The binder covers an exposed strand of a Uma2 family endonuclease from Actinomycetes, along with a hydrophobic patch beside it. All structures and binding effects described here are computed, and none is measured.

Target sequence: MPVDKVLLVMEVTSSGADRDRKSKRYCYARGGVPLYLLIDRELEAVTLLGEPGGHADLIDYRQEIRVPFGKSLDLPEPFALTLETAEFK

Starting minibinder, 68 residues: QLRIAEVPLPPDYDPADPALRLVKLAAPTRARFNRLVREIVRDGDGVYGFARSPDRPGVIEAYRLVRR

Here is the predicted structure of the unmutated complex.
């Protein structure tokens, strides 16, 4: 039962393989991981993906929020807090 | 109690790699969550997981996937 114990996967990356980012997004969504948080130092942005779902070849996250470093990002339940990103480099 | 197979891995991870394991970092409160994330980002690139504690209701445990 791998996905019922993981609420959020957080990835920190400094170098981009942009196509690999899409592949990882699909894998986590297919696995039903409720939240995927990407802290991308190359793009200097934080992306939060939520509500995995879809059918067959359309599996993806249905919510996407991206903020640049320096802007706050709200995390939903069960975290229910504001993530501060000003010190990300 | 760590189970590497419990975290879905991206295609570029090899779950059979014996150098990969999930290492428990902390069980942060909400008040300390931002501090933990800042420390994680400063520590470097990686994949991390947050999960409910099986033994302590309402507790979130943080893990790092490590390679060595």
């Amino acid at each position: 039962m791998p996905v019922d114990k993981v609420l959020l996967v957080m990835e920190v990356t400094s170098s981009g393989a942009d196509r690999d980012r899409k592949s990882k997004r699909y894998c986590y969504a297919r696995g039903g991981v409720p939240l995927y948080l990407l802290i991308d130092r190359e793009l200097e942005a934080v992306t939060l993906l939520g509500e995995p779902g879809g059918h067959a070849d359309l599996i993806d996250y249905r919510q996407e929020i991206r903020v640049p470093f320096g802007k706050s990002l709200d995390l939903p339940e069960p975290f229910a807090l504001t993530l501060e990103t000003a010190e990300f480099k | 109690q760590l189970r590497i197979a419990e975290v879905p891995l991206p295609p570029d991870y090899d779950p059979a790699d014996p150098a990969l394991r999930l290492v428990k970092l902390a069980a942060p409160t909400r008040a300390r969550f931002n501090r933990l994330v800042r420390e994680i980002v400063r520590d470097g690139d990686g994949v991390y997981g947050f999960a409910r504690s099986p033994d302590r209701p309402g507790v979130i445990e943080a893990y790092r996937l490590v390679r060595r």

The binder's second strand pairs with the target strand through the backbones of G46, Y48 and F50. Its first helix lays F33, V37 and V41 across target M10, I39, L75, F79, L81, L83 and F88. Each step makes swaps in the parent, the best design so far.

## Step 1: Y48A, F50E

With Y48A and F50E, the design ranks far lower, and no reliable pose emerges. The parent's two strand aromatics cover target L8, M10, V12 and F79. Alanine removes one ring and glutamate brings charge to a nonpolar surface; either could be responsible.

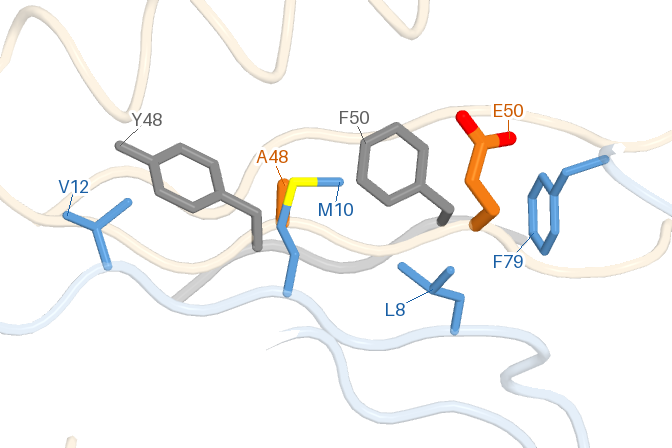
Y48A and F50E by target L8, M10, V12 and F79, with old side chains gray, new ones orange and target residues blue. In every panel, a dashed line is a polar contact in that particular model; the text counts only contacts that most of the models share.

## Step 2: F50L

F50L alone is predicted to weaken binding greatly, leaving the binder's placement uncertain. Leucine is still hydrophobic, so the site formed by target L8, M10 and F79 probably needs phenylalanine's size and flat shape.

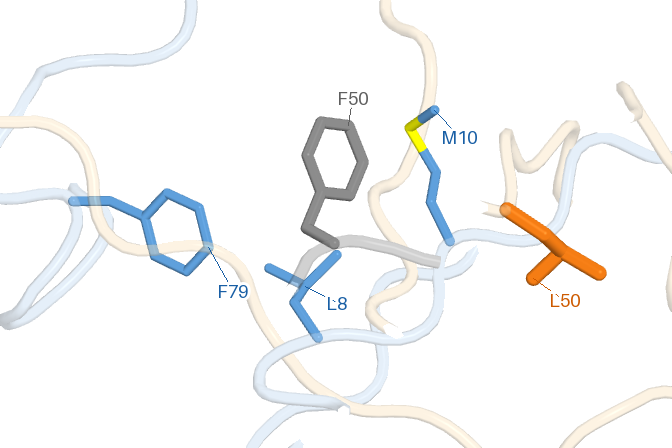
F50L overlaid on the parent's pose, by target L8, M10 and F79.

## Step 3: V47T

V47T ranks higher and becomes the parent. On the pairing strand, valine merely rests against target E11. Threonine, similar in shape, keeps that contact and adds a hydrogen bond to the glutamate, a likely source of the gain.

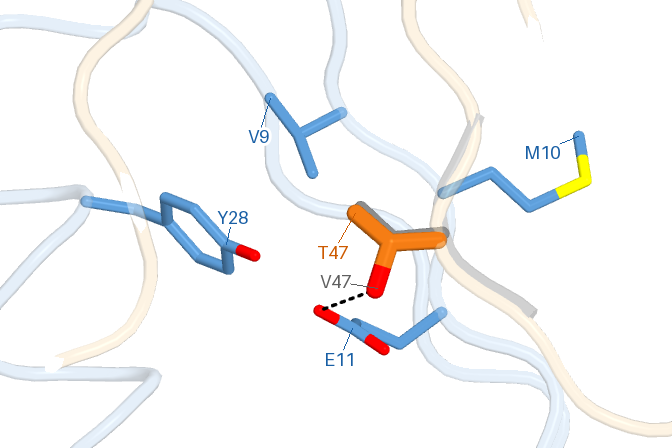
V47T by target V9, M10, E11 and Y28.

## Step 4: P8L, P10Y, F50V

Together, P8L, P10Y and F50V rank much lower. The loop prolines lie against target K24, Y28, G31 and V33, whereas their replacements only graze the target. Valine at 50 preserves strand pairing but misses target M10. Both regions may contribute to the drop.

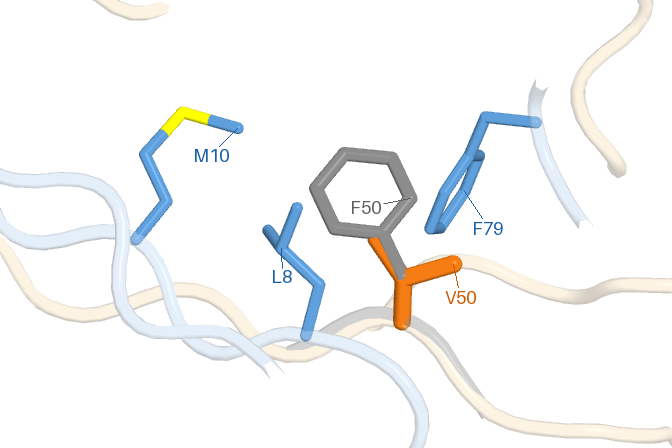
F50V by target L8, M10 and F79.

## Step 5: I40L, A51Y, P54K

The swaps I40L, A51Y and P54K are predicted to strengthen binding, and all carry forward. In the helix, leucine keeps isoleucine's contact with target M10. The strand tyrosine reaches target V3, K5 and V6, where alanine offers little. Loop position 54, previously disengaged, forms a backbone hydrogen bond with target P2. Holding the target's N-terminus may help, though no swap is isolated.

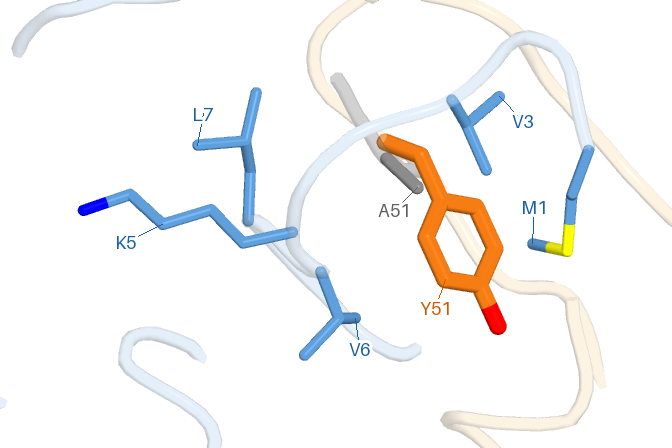
A51Y by target V3, K5, V6 and L7.

## Step 6: V7F, R42K

V7F with R42K leaves the ranking about level, so the parent stays. Neither residue at loop position 7 engages the target consistently. Lysine loses the helix arginine's salt bridge to target E87, suggesting that this bridge is dispensable.

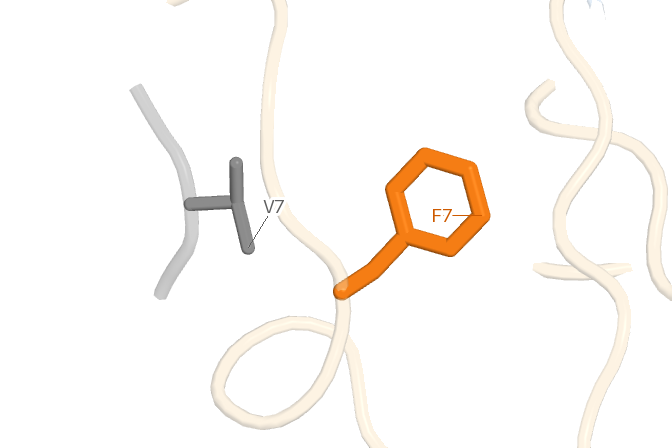
V7F with the parent overlaid on the new pose and no target residue close enough to draw.

## Step 7: V41L, F50N

Predicted binding weakens sharply with V41L and F50N, and no dependable complex results. Binder V41 normally fits against target V12, I39 and F88. Leucine might crowd that site, but step 2 suggests that losing the ring at 50 could suffice.

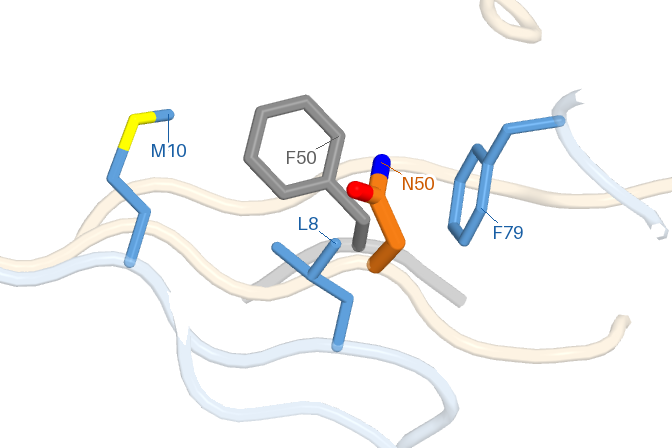
F50N by target L8, M10 and F79.

## Step 8: F50D

The single swap F50D ranks far below the parent and yields no trustworthy pose. Short, charged aspartate is presumably a poor substitute for a ring lying against target L8 and F79, since burying an unpaired charge is costly.

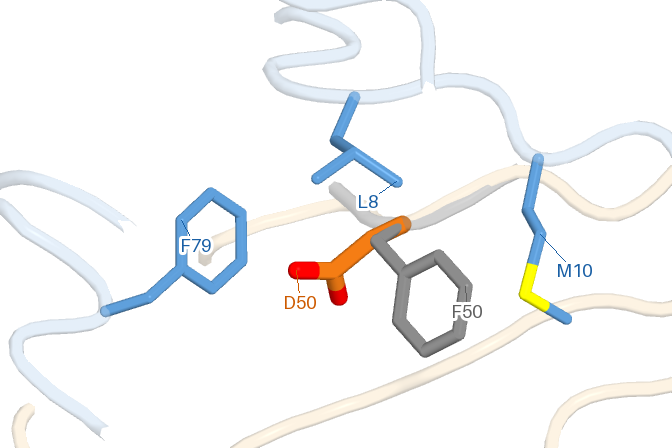
F50D by target L8, M10 and F79.

## Step 9: R3M, Y63N

Combining R3M and Y63N lowers the ranking. The loop arginine's hydrogen bond to the backbone of target D4 disappears, as does the third-strand tyrosine's contact with target V3. Binder R52 and K54 also lose backbone bonds nearby, suggesting a looser hold on the target's N-terminus.

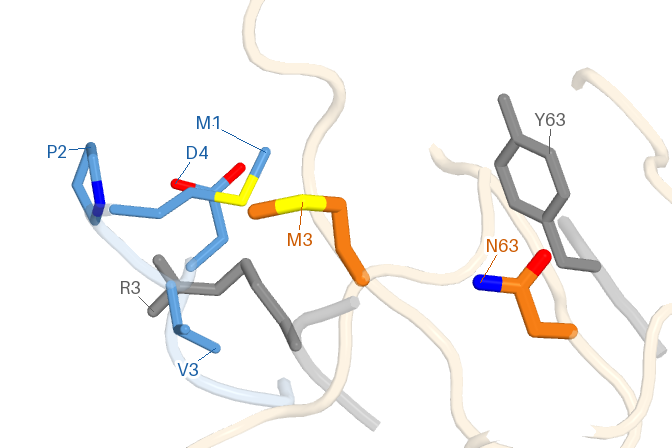
R3M and Y63N by target M1 through D4, with the parent overlaid on the new pose.

## Step 10: V7W, S53Y

V7W plus S53Y is predicted to weaken binding. Tryptophan finds no lasting partner, while the loop tyrosine covers target M1, P2 and V3, a stretch serine only skims. Elsewhere, binder R30 and V41 lose hydrogen bonds to the target, and these helix losses may outweigh the added packing.

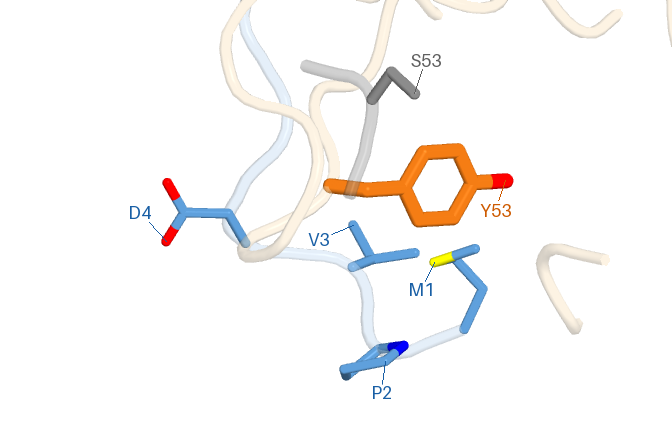
S53Y by target M1 through D4.

## Step 11: A27P, P28L

A27P and P28L rank higher, giving a new parent. These positions, in the loop before the first helix, make no persistent target contact before or after. Farther away, binder P8 gains target V6 and V9, while binder Y51 loses its packing against target V3 and K5. Moving the proline may reshape the loop, but the contacts do not clearly explain the gain.

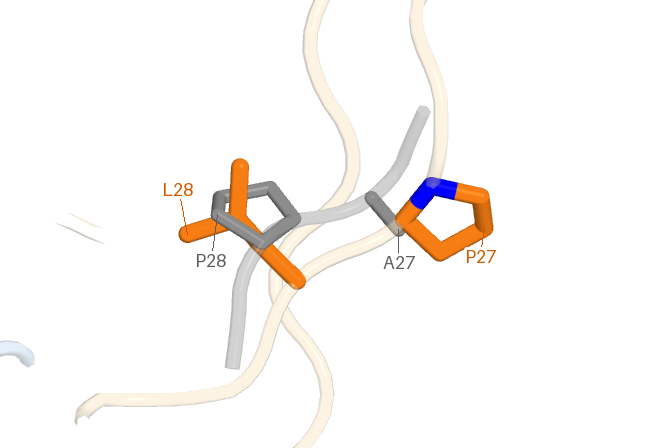
A27P and P28L, with no target residue close enough to draw.

## Step 12: N34I, R42N

The helix swaps N34I and R42N are predicted to weaken binding substantially. Binder N34 hydrogen-bonds to the backbone of target T82 and E84; isoleucine offers only nonpolar contact with target L81 and L83. The salt bridge from 42 to target E87 also goes, but step 6 tolerates that loss, making position 34 the likelier cause.

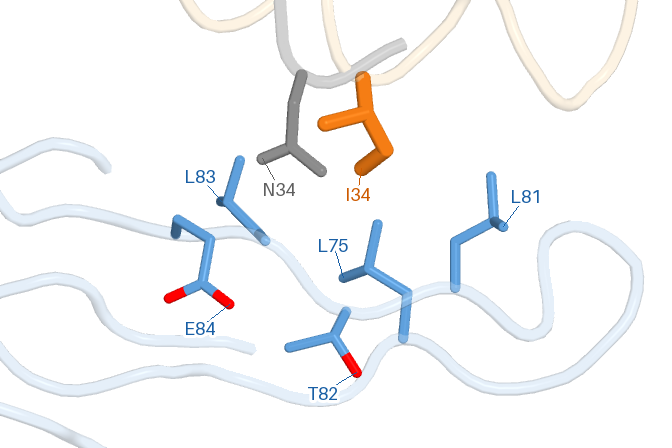
N34I by target L81, T82, L83 and E84.

## Step 13: T29G, G49V, K54P

A design carrying T29G, G49V and K54P ranks far lower. Strand position 49 gains packing against target V6, proline just brushes target K5, and position 29 stays off the interface. Binder P8 trades target V6, V9 and Y28 for other partners. All three swaps alter backbone freedom, which may shift the fit.

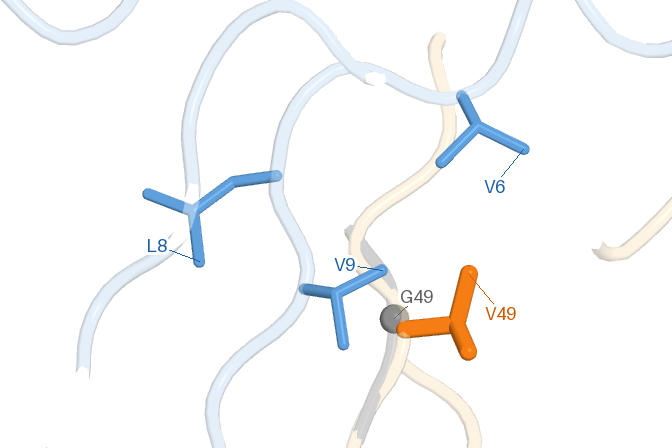
G49V by target V6, L8 and V9.

## Step 14: F33Y, T47I

F33Y and T47I rank below the parent. The helix tyrosine keeps target L75, F79, L81 and L83 but brings a hydroxyl among these nonpolar residues. Isoleucine touches target E11 without hydrogen-bonding, plausibly undoing the gain of step 3.

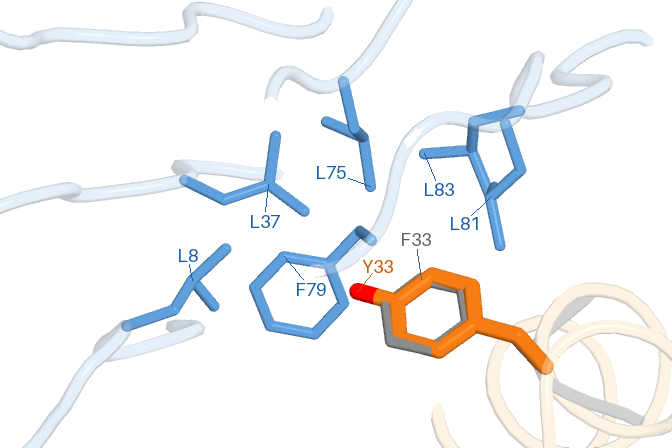
F33Y by target L75, F79, L81 and L83.

## Step 15: T47V, G49V, Y51A

Binding is predicted to weaken with T47V, G49V and Y51A, all on the pairing strand. Valine at 49 meets target V6, and position 51 is marginal before and after. The hydrogen bond to target E11 is lost again, a probable contributor.

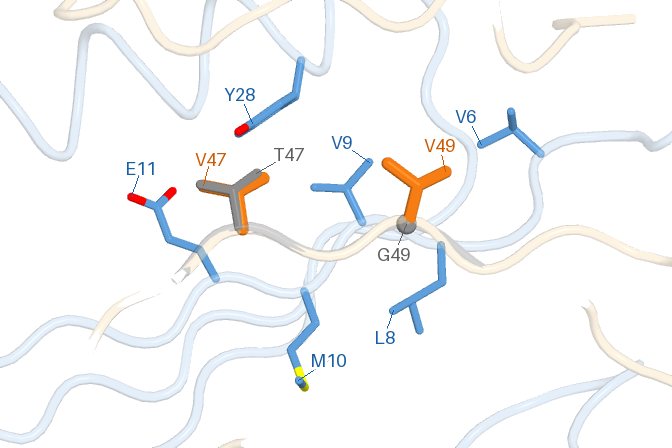
T47V and G49V by target V6, L8, V9 and E11.

## Step 16: G46V, G49M, K54R

G46V, G49M and K54R send the ranking far lower. Valine adds packing against target V12, methionine adds little, and arginine forms a salt bridge with target D4. Yet binder P8 again loses target V6, V9 and Y28. Replacing the strand glycines may disturb how the binder sits, despite the new contacts.

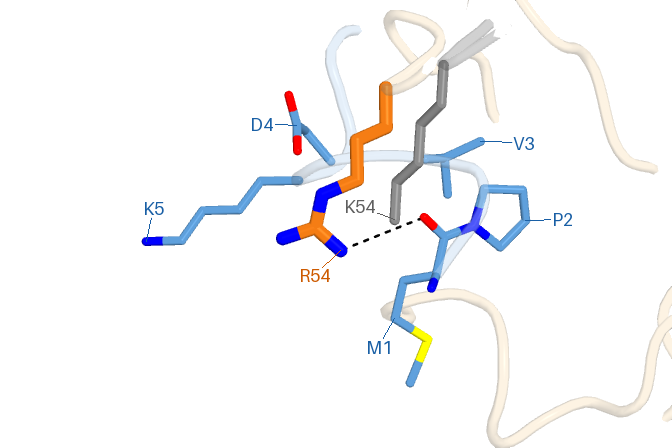
K54R by target M1 through K5.

## Step 17: N34G, Y48L, R52K

With N34G, Y48L and R52K, the design ranks lower. Glycine gives up the hydrogen bonds to target T82 and E84 and may destabilize the helix. On the strand, leucine keeps target M10 but loses V12, and lysine keeps target L7 but loses P78. Any of these losses could matter.

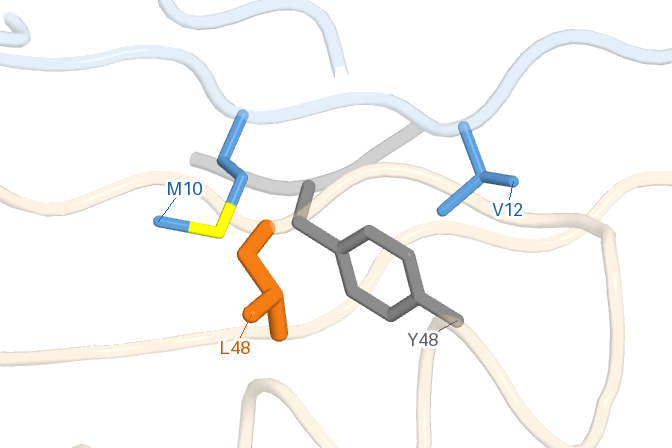
Y48L by target M10 and V12.

## Step 18: A5Y, P11T, K54W

The loop swaps A5Y, P11T and K54W are predicted to weaken binding markedly. Binder P11 nestles against the target helix at S23, K24 and C27, a fit threonine does not reproduce. Tyrosine finds no stable partner, and tryptophan reaches target P2. Binder P8 also loses contacts, suggesting that its loop is displaced.

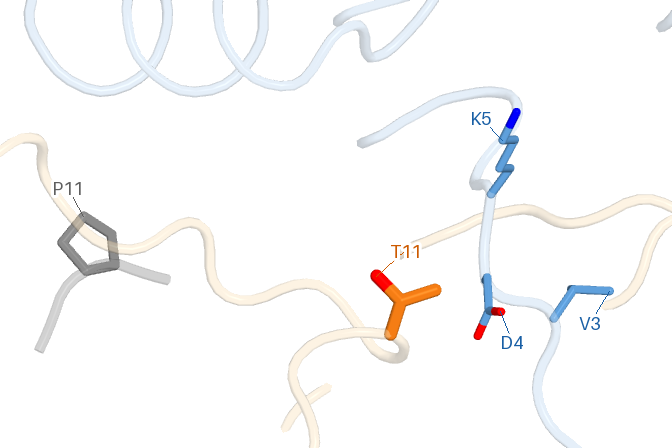
P11T by target V3, D4 and K5, with the parent overlaid on the new pose.

## What the target wants

The best design comes from step 11 and ranks far higher than the start. It carries A27P, P28L, I40L, V47T, A51Y and P54K.

Final sequence: QLRIAEVPLPPDYDPADPALRLVKLAPLTRARFNRLVRELVRDGDGTYGFYRSKDRPGVIEAYRLVRR

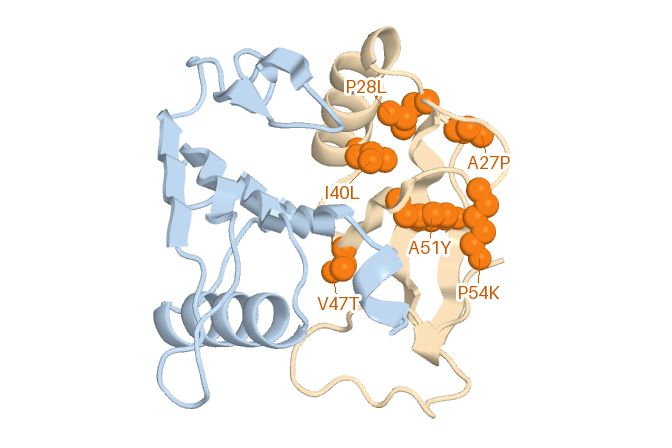
The final complex, with the target pale blue, the binder pale orange and changed side chains as orange spheres.

The predictions favor a binder strand paired with target L7 through V12, with phenylalanine at 50 and threonine at 47 to hydrogen-bond with target E11. Single swaps support both choices. Combined swaps suggest keeping tyrosine at 48 and glycines at 46 and 49.

The favored helix presents nonpolar side chains at 33, 37, 40 and 41, while R30 and N34 hydrogen-bond to the target backbone. Binder prolines 8 and 11 supply loop contacts. The other retained swaps are supported only as groups.

Above all, the predictions argue against smaller or polar residues at binder position 50. They also disfavor designs that give up hydrogen bonds at 34 or 47, or that add contacts with the target's N-terminus while losing established ones elsewhere.